Interviewer: How does a small helical protein grip a surface that mixes a tryptophan, charged lysines and exposed loop backbone? The ring and the polar groups call for different partners, and any polar group stripped of water needs something in return. That is the problem posed by our target, an IS701-like transposase DDE domain-containing protein from Actinomycetes.

The target sequence is: MSQKSDRQQAREAVAAYHEAELAELVAHVAEAIDRFRSDELKVFGVDEVLFQYSRAAKELWKFCNVGNVQVTAGQLHGAPPIDWWERGTPRRTRRPVEEVPTSELE

The starting minibinder, 94 residues long, is: HLSERERRRRILRDLRRLRYILRRLRRNPKRLSVDDVVRLFREGKRIYNRYEGEGGPRAREVKRLFDDILDVIWDKFVRSPDEYQEFQRRLQSD

Predicted starting complex, target first:
């Protein structure tokens, strides 16, 4: 089996993964819009979801494009699955550290 | 097989090249074609791949510079669905 065939298979696998995971992110947006329409979520709540979608989509795109495609394709089968929605969580504002001697927040 | 001195020279050259790529992408985005951006991306990726399995502060700097390059490409050149689809198509064709 030639190296070109393996690399092409990896490109196709990563492209399919990218599309499927992006669709899952879009589903989060669709749910937020539905909840907004039913008065379960206010407009700033939708805005937060849109922000999280944008950051998550960026992180997903970077993952799909940063490295060797065959290495990336091998990582798609790793456990646990990557939660791309969580990767879009905004970095929280750090509390004043001088007054709180606890370990770093997650 | 490279000597320690040759390895050090190579990584310093690679860091300079990544910084040049990043500067090109940041300074004159309107003068860069999709082909230019793809070519710069592919060069940066080849450099990144040389250090993908390596640790140490220089390897981390290489990886961080390429992460910055990805950020700039996303933020400045993949702003519309048409540009995004064209960029992805070009990347998948190599």
């Amino acid at each position: 089996m030639s190296q070109k065939s393996d690399r092409q298979q990896a490109r196709e696998a990563v492209a399919a993964y990218h599309e499927a995971e992006l669709a899952e992110l879009v589903a989060h947006v669709a749910e937020a819009i539905d909840r907004f329409r039913s008065d379960e979520l206010k407009v700033f709540g939708v805005d937060e979801v849109l922000f999280q979608y944008s950051r998550a989509a960026k992180e997903l795109w970077k993952f799909c494009n940063v490295g060797n495609v065959q290495v990336t394709a091998g990582q798609l089968h790793g456990a646990p699955p990557i939660d791309w929605w969580e990767r879009g969580t905004p970095r929280r504002t750090r509390r004043p550290v001088e007054e709180v001697p606890t370990s770093e927040l997650e | 097989h490279l000597s320690e001195r040759e390895r050090r020279r190579r990584i310093l050259r690679d860091l300079r090249r990544l910084r040049y790529i990043l500067r090109r992408l940041r300074r004159n985005p309107k003068r860069l074609s999709v082909d230019d951006v793809v070519r710069l991306f592919r060069e940066g990726k080849r450099i990144y791949n040389r250090y993908e399995g390596e640790g140490g502060p220089r390897a981390r700097e290489v990886k961080r510079l390429f992460d910055d390059i990805l950020d700039v490409i996303w933020d400045k050149f993949v702003r519309s669905p048409d540009e995004y689809q064209e960029f992805q198509r070009r990347l998948q064709s190599d």

Designer: All structures and changes in binding here come from computation, with nothing measured at the bench. Each round makes substitutions in the best design so far, which we call the template.

Interviewer: Is the Q88V+L91M variant a stronger or weaker binder than the starting template?

Designer: Weaker, by prediction. In binder helix 4, Q88 hydrogen bonds to target W61, while L91 only grazes target N65. Valine's side chain cannot make that bond, which may matter, but the variant has no reliable modelled placement and neither substitution is tested alone.

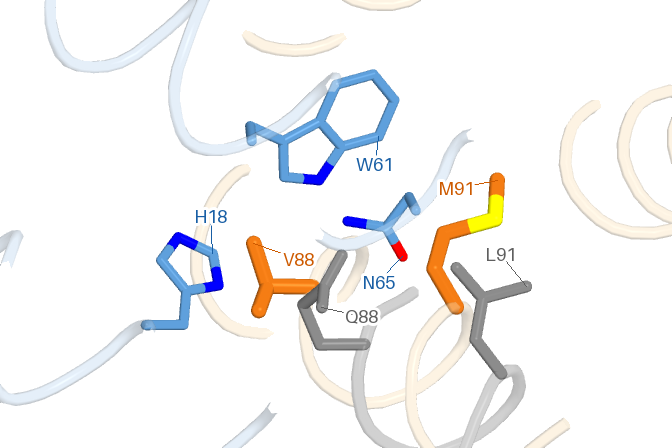
Q88V+L91M is shown near target H18, W61 and N65, with old side chains gray, new ones orange and target residues blue. These views use one predicted model apiece and draw its polar contacts as dashes; some don't hold up in repeat predictions, and the text doesn't count them.

Interviewer: Can Y48L out-bind the template?

Designer: No, it is predicted to fall short. Y48, in binder helix 2, lies against target loop residues V66 and G67, whereas leucine hardly reaches V66. Binder L91 gains contact with target W61, but that apparently does not replace a broad ring covering the loop.

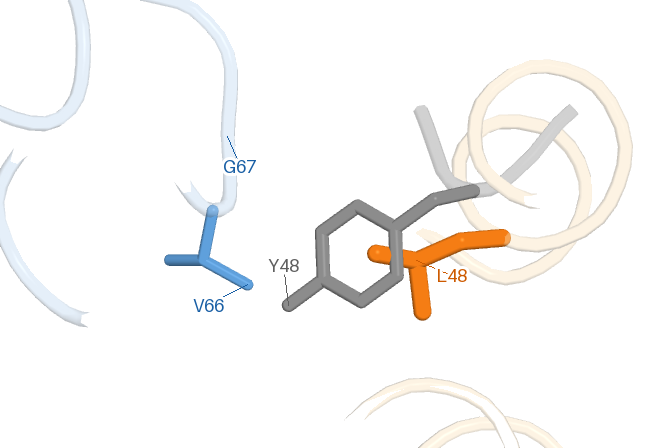
Y48L is shown beside target V66 and G67.

Interviewer: What verdict would you give D67L+F87I?

Designer: Unfavourable; predicted binding goes down. D67 in binder helix 3 forms a salt bridge with target K62, and F87 in helix 4 rests against target W61. Losing either the charge or the ring could hurt, and the variant's placement is too uncertain to say more.

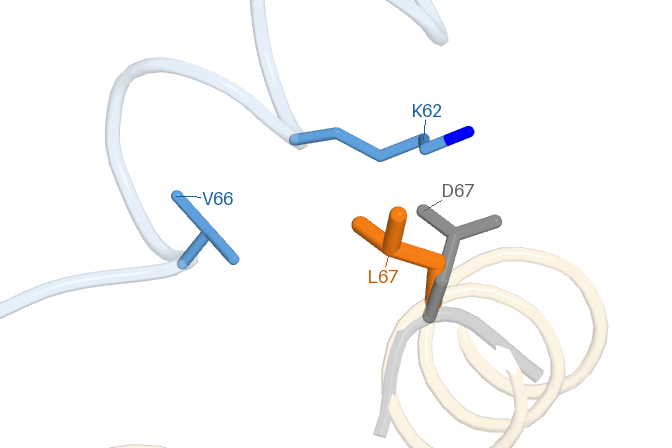
D67L is shown with target K62 and V66.

Interviewer: Is I73W+Q92R stronger or weaker?

Designer: Weaker in the prediction, again without a dependable arrangement. Binder I73, in helix 3, touches target W61, and Q92, in helix 4, brushes target R11. Tryptophan might crowd the first contact, or arginine might repel R11.

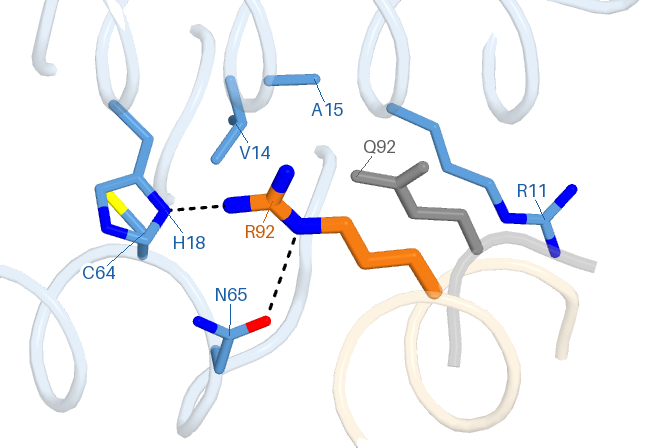
Q92R is shown among target residues including R11, A15 and H18.

Interviewer: Can D71V beat the template?

Designer: No, its predicted binding falls far short. D71, in binder helix 3, makes salt bridges to both K58 and K62 on the target. With valine, no convincing complex emerges. I infer that a branched, nonpolar side chain is a poor neighbour for these lysines.

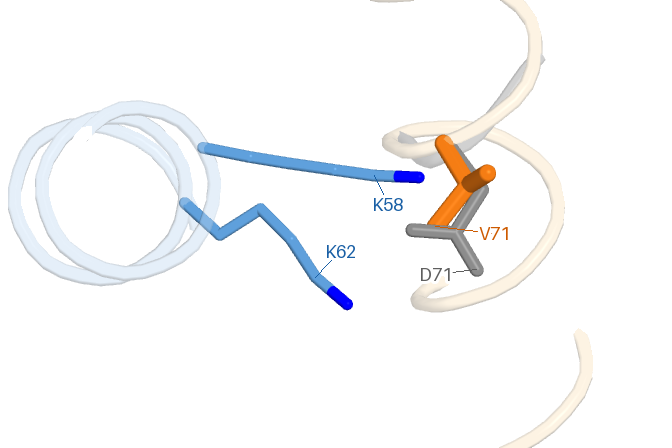
D71V is laid onto the earlier design's pose beside target K58 and K62.

Interviewer: How do you judge Y84R+Q88M?

Designer: Unfavourable; computed binding drops. In binder helix 4, Y84 hydrogen bonds to target H18 and leans on target W61, to which binder Q88 hydrogen bonds. Disturbing both partners of that tryptophan is a plausible cause, though the new contacts cannot be placed reliably.

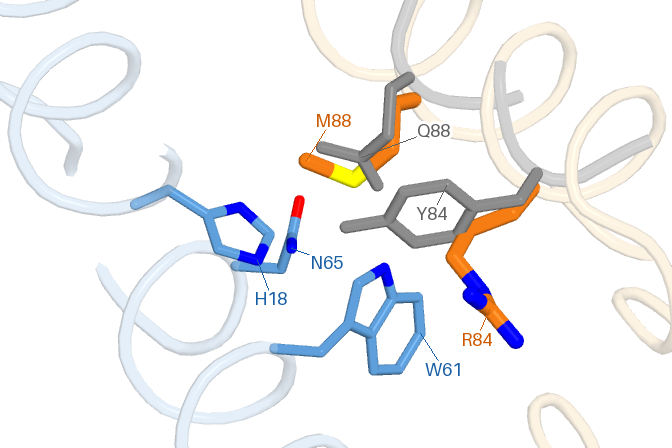
Y84R+Q88M is shown with target H18, W61 and N65.

Interviewer: Does K45N make a stronger or weaker binder?

Designer: Much stronger, as predicted, and it becomes the template. K45, in binder helix 2, hydrogen bonds to the backbone of target N65 and G67. Asparagine keeps the bond and packing at G67 but gives up N65. Elsewhere, binder N49 gains packing against target G67, binder Y84 settles against target H18, and binder Q88 hydrogen bonds to target N65. The shorter side chain may let the surrounding surface seat better.

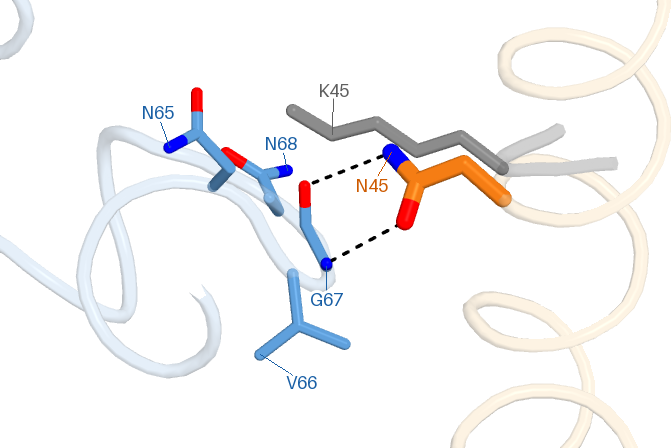
K45N is shown alongside target N65, V66, G67 and N68.

Interviewer: Can N45K+D67H out-bind this new template?

Designer: No, it is expected to bind less well. The restored lysine reaches the backbone of target N65 again, but binder N49 loses its packing on target G67, and binder Y84 leaves target H18. Meanwhile, histidine touches target V66 where aspartate pairs with target K62. Both changes could contribute.

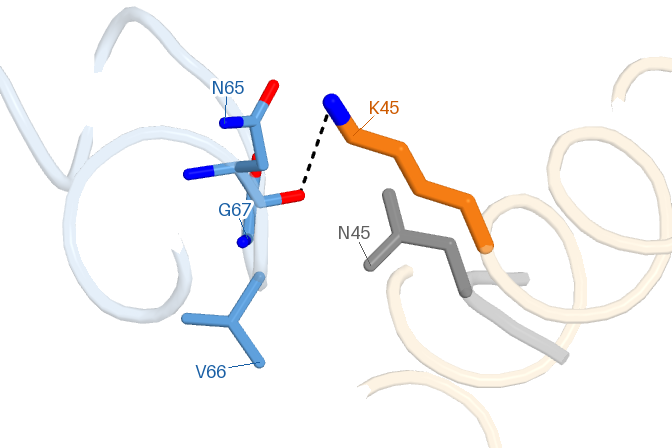
N45K is shown with target N65, V66 and G67.

Interviewer: What is the verdict on N45Q+D75Q?

Designer: Unfavourable; modelled binding declines. Binder Q45 bonds to the backbone of target N65 and G67, as lysine does, and the same contacts of binder N49 and Y84 disappear. That suggests length matters, since glutamine shares asparagine's amide. However, D75Q in helix 3 also removes a salt bridge to target K58 and leaves no lasting contact there.

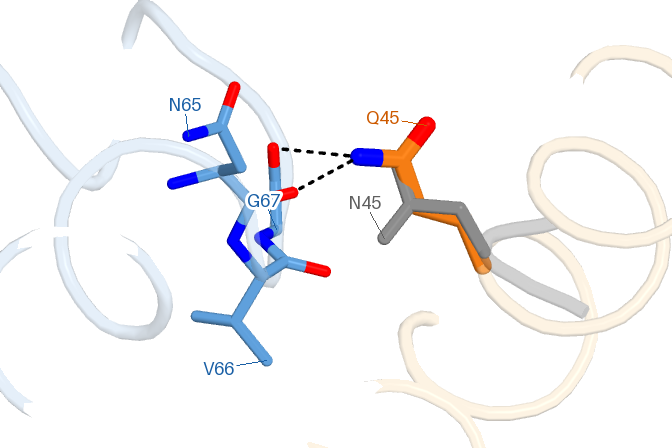
N45Q is shown next to target N65, V66 and G67.

Interviewer: Is N49I+D71S stronger or weaker than the template?

Designer: Stronger in the prediction, so both substitutions carry forward. In binder helix 2, I49 packs against target G67 and N68, giving up asparagine's hydrogen bond to the N68 backbone. Binder S71 trades the lysine salt bridges for a hydrogen bond to target K62, and removes a negative charge near target E59. Binder F77 gains contact with target W61, while binder Y84 loses target H18 and binder Q88 loses its bond to target N65.

Those salt bridges are therefore dispensable in this setting. Serine, unlike the earlier valine, is still polar, which may explain the contrast, but the gain belongs to the pair.

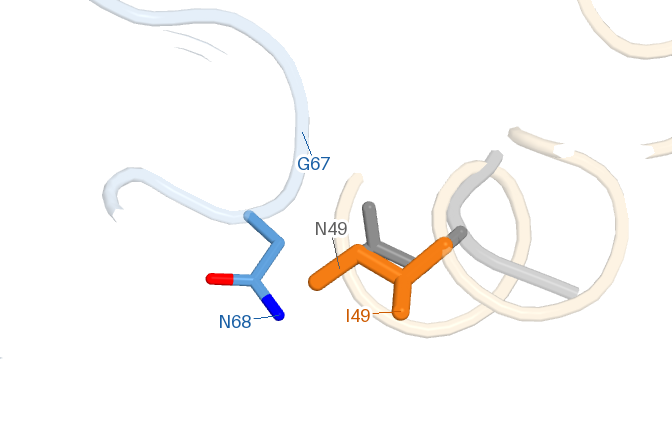
N49I is shown against target G67 and N68.

Interviewer: Can Y48W+D94R do better than that template?

Designer: No, it falls short in the prediction. Binder W48 covers target V66 and G67 as tyrosine does. At the binder's tail, the R94 backbone hydrogen bonds to target R11, which D94 only skims. Other contacts rearrange: binder S71 switches from target K62 to K58, and binder I49 loses target N68. The larger ring may disturb the fit, or the added positive charge may suit R11 poorly.

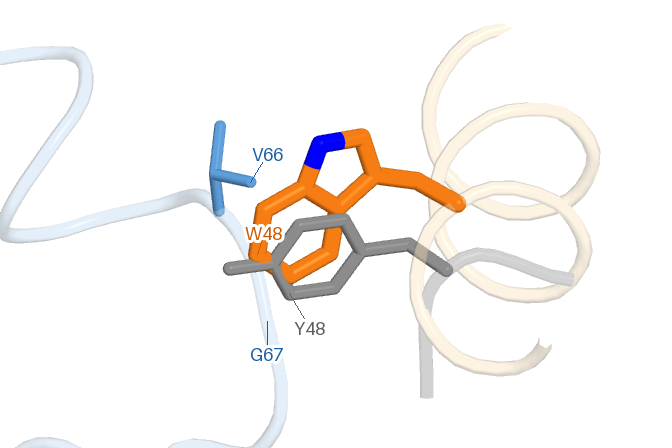
Y48W is shown with target V66 and G67.

Interviewer: Your verdict on Y48I+E52N?

Designer: Very unfavourable; predicted binding drops sharply. Isoleucine scarcely meets target V66 and G67, echoing leucine at this position. E52, in a binder loop, packs against target G67 and V71 and hydrogen bonds to the N68 backbone, whereas asparagine makes only glancing contact with target V71 and S103. Together they seem to loosen the hold on the target loop.

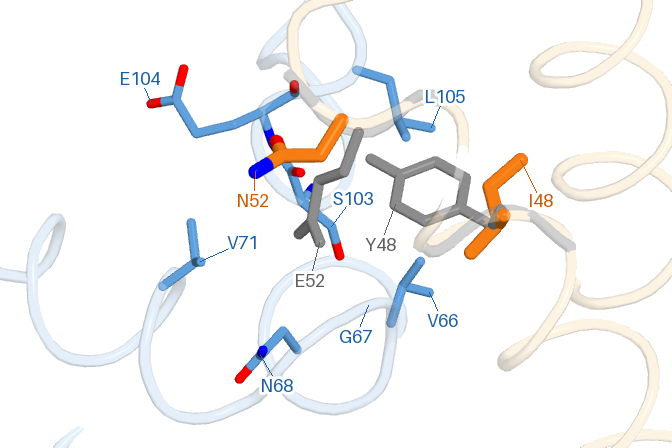
Y48I+E52N is shown with target residues including V66, G67, N68 and V71.

Interviewer: Is L70I+Q92E a stronger or weaker binder?

Designer: Far weaker, as computed. In binder helix 3, isoleucine meets target W61, K62 and V66 just as leucine does, and binder residue 92 stays at the fringe of target R11 and A15. Those contacts do not explain so large a drop. Binder D67 loses packing and S71 its hydrogen bond at target K62, and binder N45 loses packing at target G67, so the altered branching may upset neighbours. The new charge cannot be excluded.

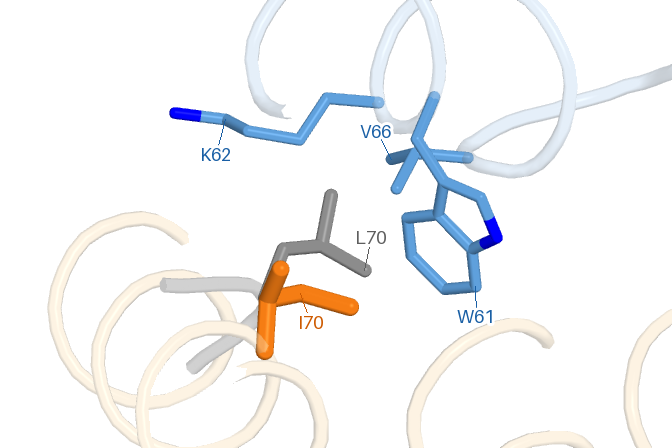
L70I is shown among target W61, K62 and V66.

Interviewer: Can W74T+Q92L out-bind the template?

Designer: No, it is predicted to fall far short, with no trustworthy bound arrangement. W74, in binder helix 3, spans target A57, K58 and W61, a surface threonine is too small to cover. Since binder Q92 makes so little contact, I suspect the lost ring, although the pair does not isolate it.

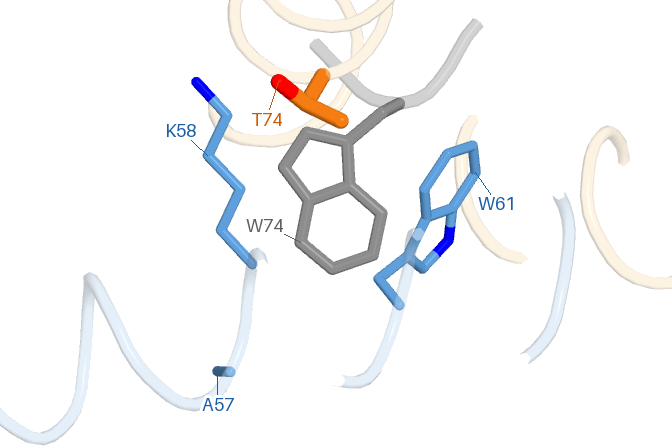
W74T is shown with target A57, K58 and W61.

Interviewer: What verdict does W74Y+Y84M get?

Designer: Favourable; predicted binding goes up, and both enter the template. Binder Y74 gives up target A57 but keeps a ring against K58 and W61. Flexible, nonpolar M84 maintains the old tyrosine's packing on target W61. Binder Q88 regains its bond to target N65 and binder Q92 now rests on target R11, though binder F77 leaves W61. Helix 4 may sit better, but neither substitution earns separate credit.

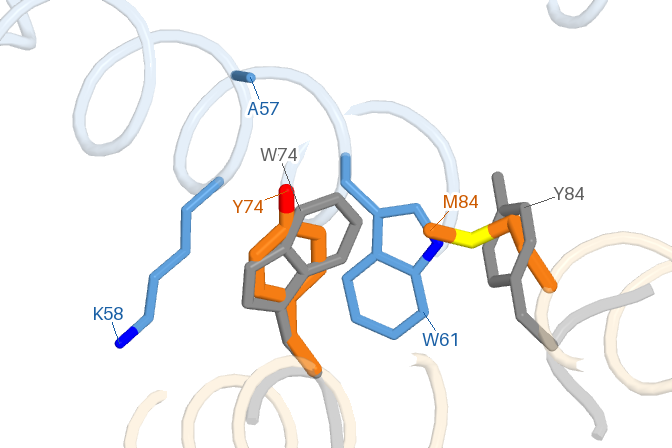
W74Y+Y84M is shown near target A57, K58 and W61, with the old binder laid onto the new pose.

Interviewer: Is E54Y+Q92N stronger or weaker?

Designer: Neither; it is predicted to be about on par, and the template stays. Binder loop position 54 has no persistent target contact with either side chain. The shorter N92 only brushes target R11, and the binder shifts its placement. Glutamine's fuller contact there appears not to be essential.

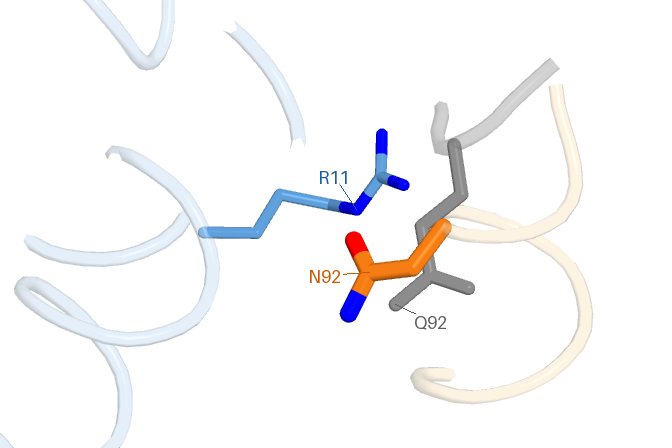
Q92N is shown beside target R11.

Interviewer: Can Y74S out-bind the template?

Designer: No, predicted binding is far weaker. Serine removes the ring lying against target K58 and W61, and the complex can no longer be placed with confidence. This lone substitution isolates binder position 74. Designs with tryptophan or tyrosine there hold a defined arrangement, while those with threonine or serine do not, suggesting a need for a broad packing surface.

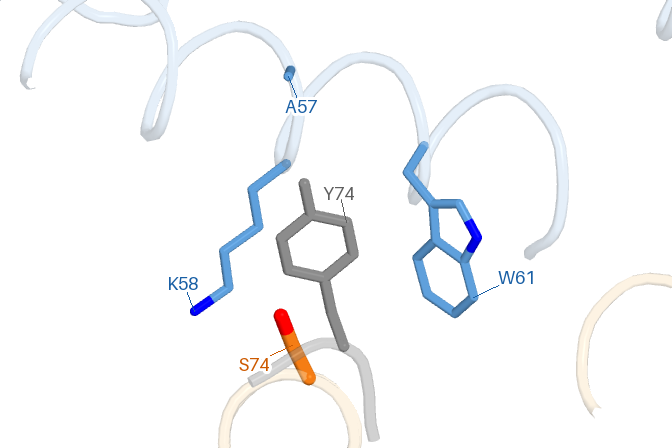
Y74S is shown with target A57, K58 and W61.

Interviewer: Which design comes out best overall?

Designer: The one carrying K45N+N49I+D71S+W74Y+Y84M. It is predicted to bind far better than the start, with a confidently modelled interface.

Its sequence is: HLSERERRRRILRDLRRLRYILRRLRRNPKRLSVDDVVRLFREGNRIYIRYEGEGGPRAREVKRLFDDILSVIYDKFVRSPDEMQEFQRRLQSD

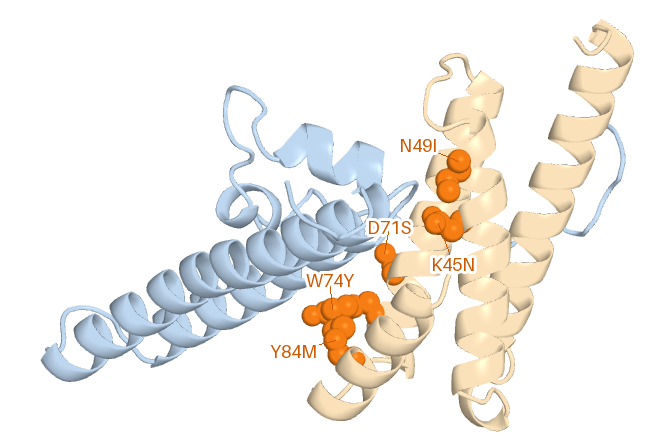
The whole final complex shows the target in pale blue and the binder in pale orange, with side chains that differ from the start as orange spheres.

Interviewer: So what does this target want from a binder?

Designer: The predictions favour a nonpolar cradle for target W61, built from binder L70, M84, F87 and an aromatic ring at 74. Along the target loop from V66 to N68, they favour a short amide at binder position 45 and tyrosine at 48, accompanied by I49 and F66 for packing and E52 for a backbone hydrogen bond. Target K58 and K62 suit polar partners: acidic binder D67 and D75, with a small hydrogen bonding residue at 71. Binder Q88 supplies an amide for target N65.

The clearest things to avoid, because they are tested alone, are serine at binder position 74, valine at 71, leucine at 48 and lysine at 45. Paired substitutions also caution against changing the branching at 70 or removing the acids at 52, 67 and 75. Throughout, the predictions seem to favour side chains whose length and shape preserve their neighbours' contacts, even at the cost of a hydrogen bond or salt bridge.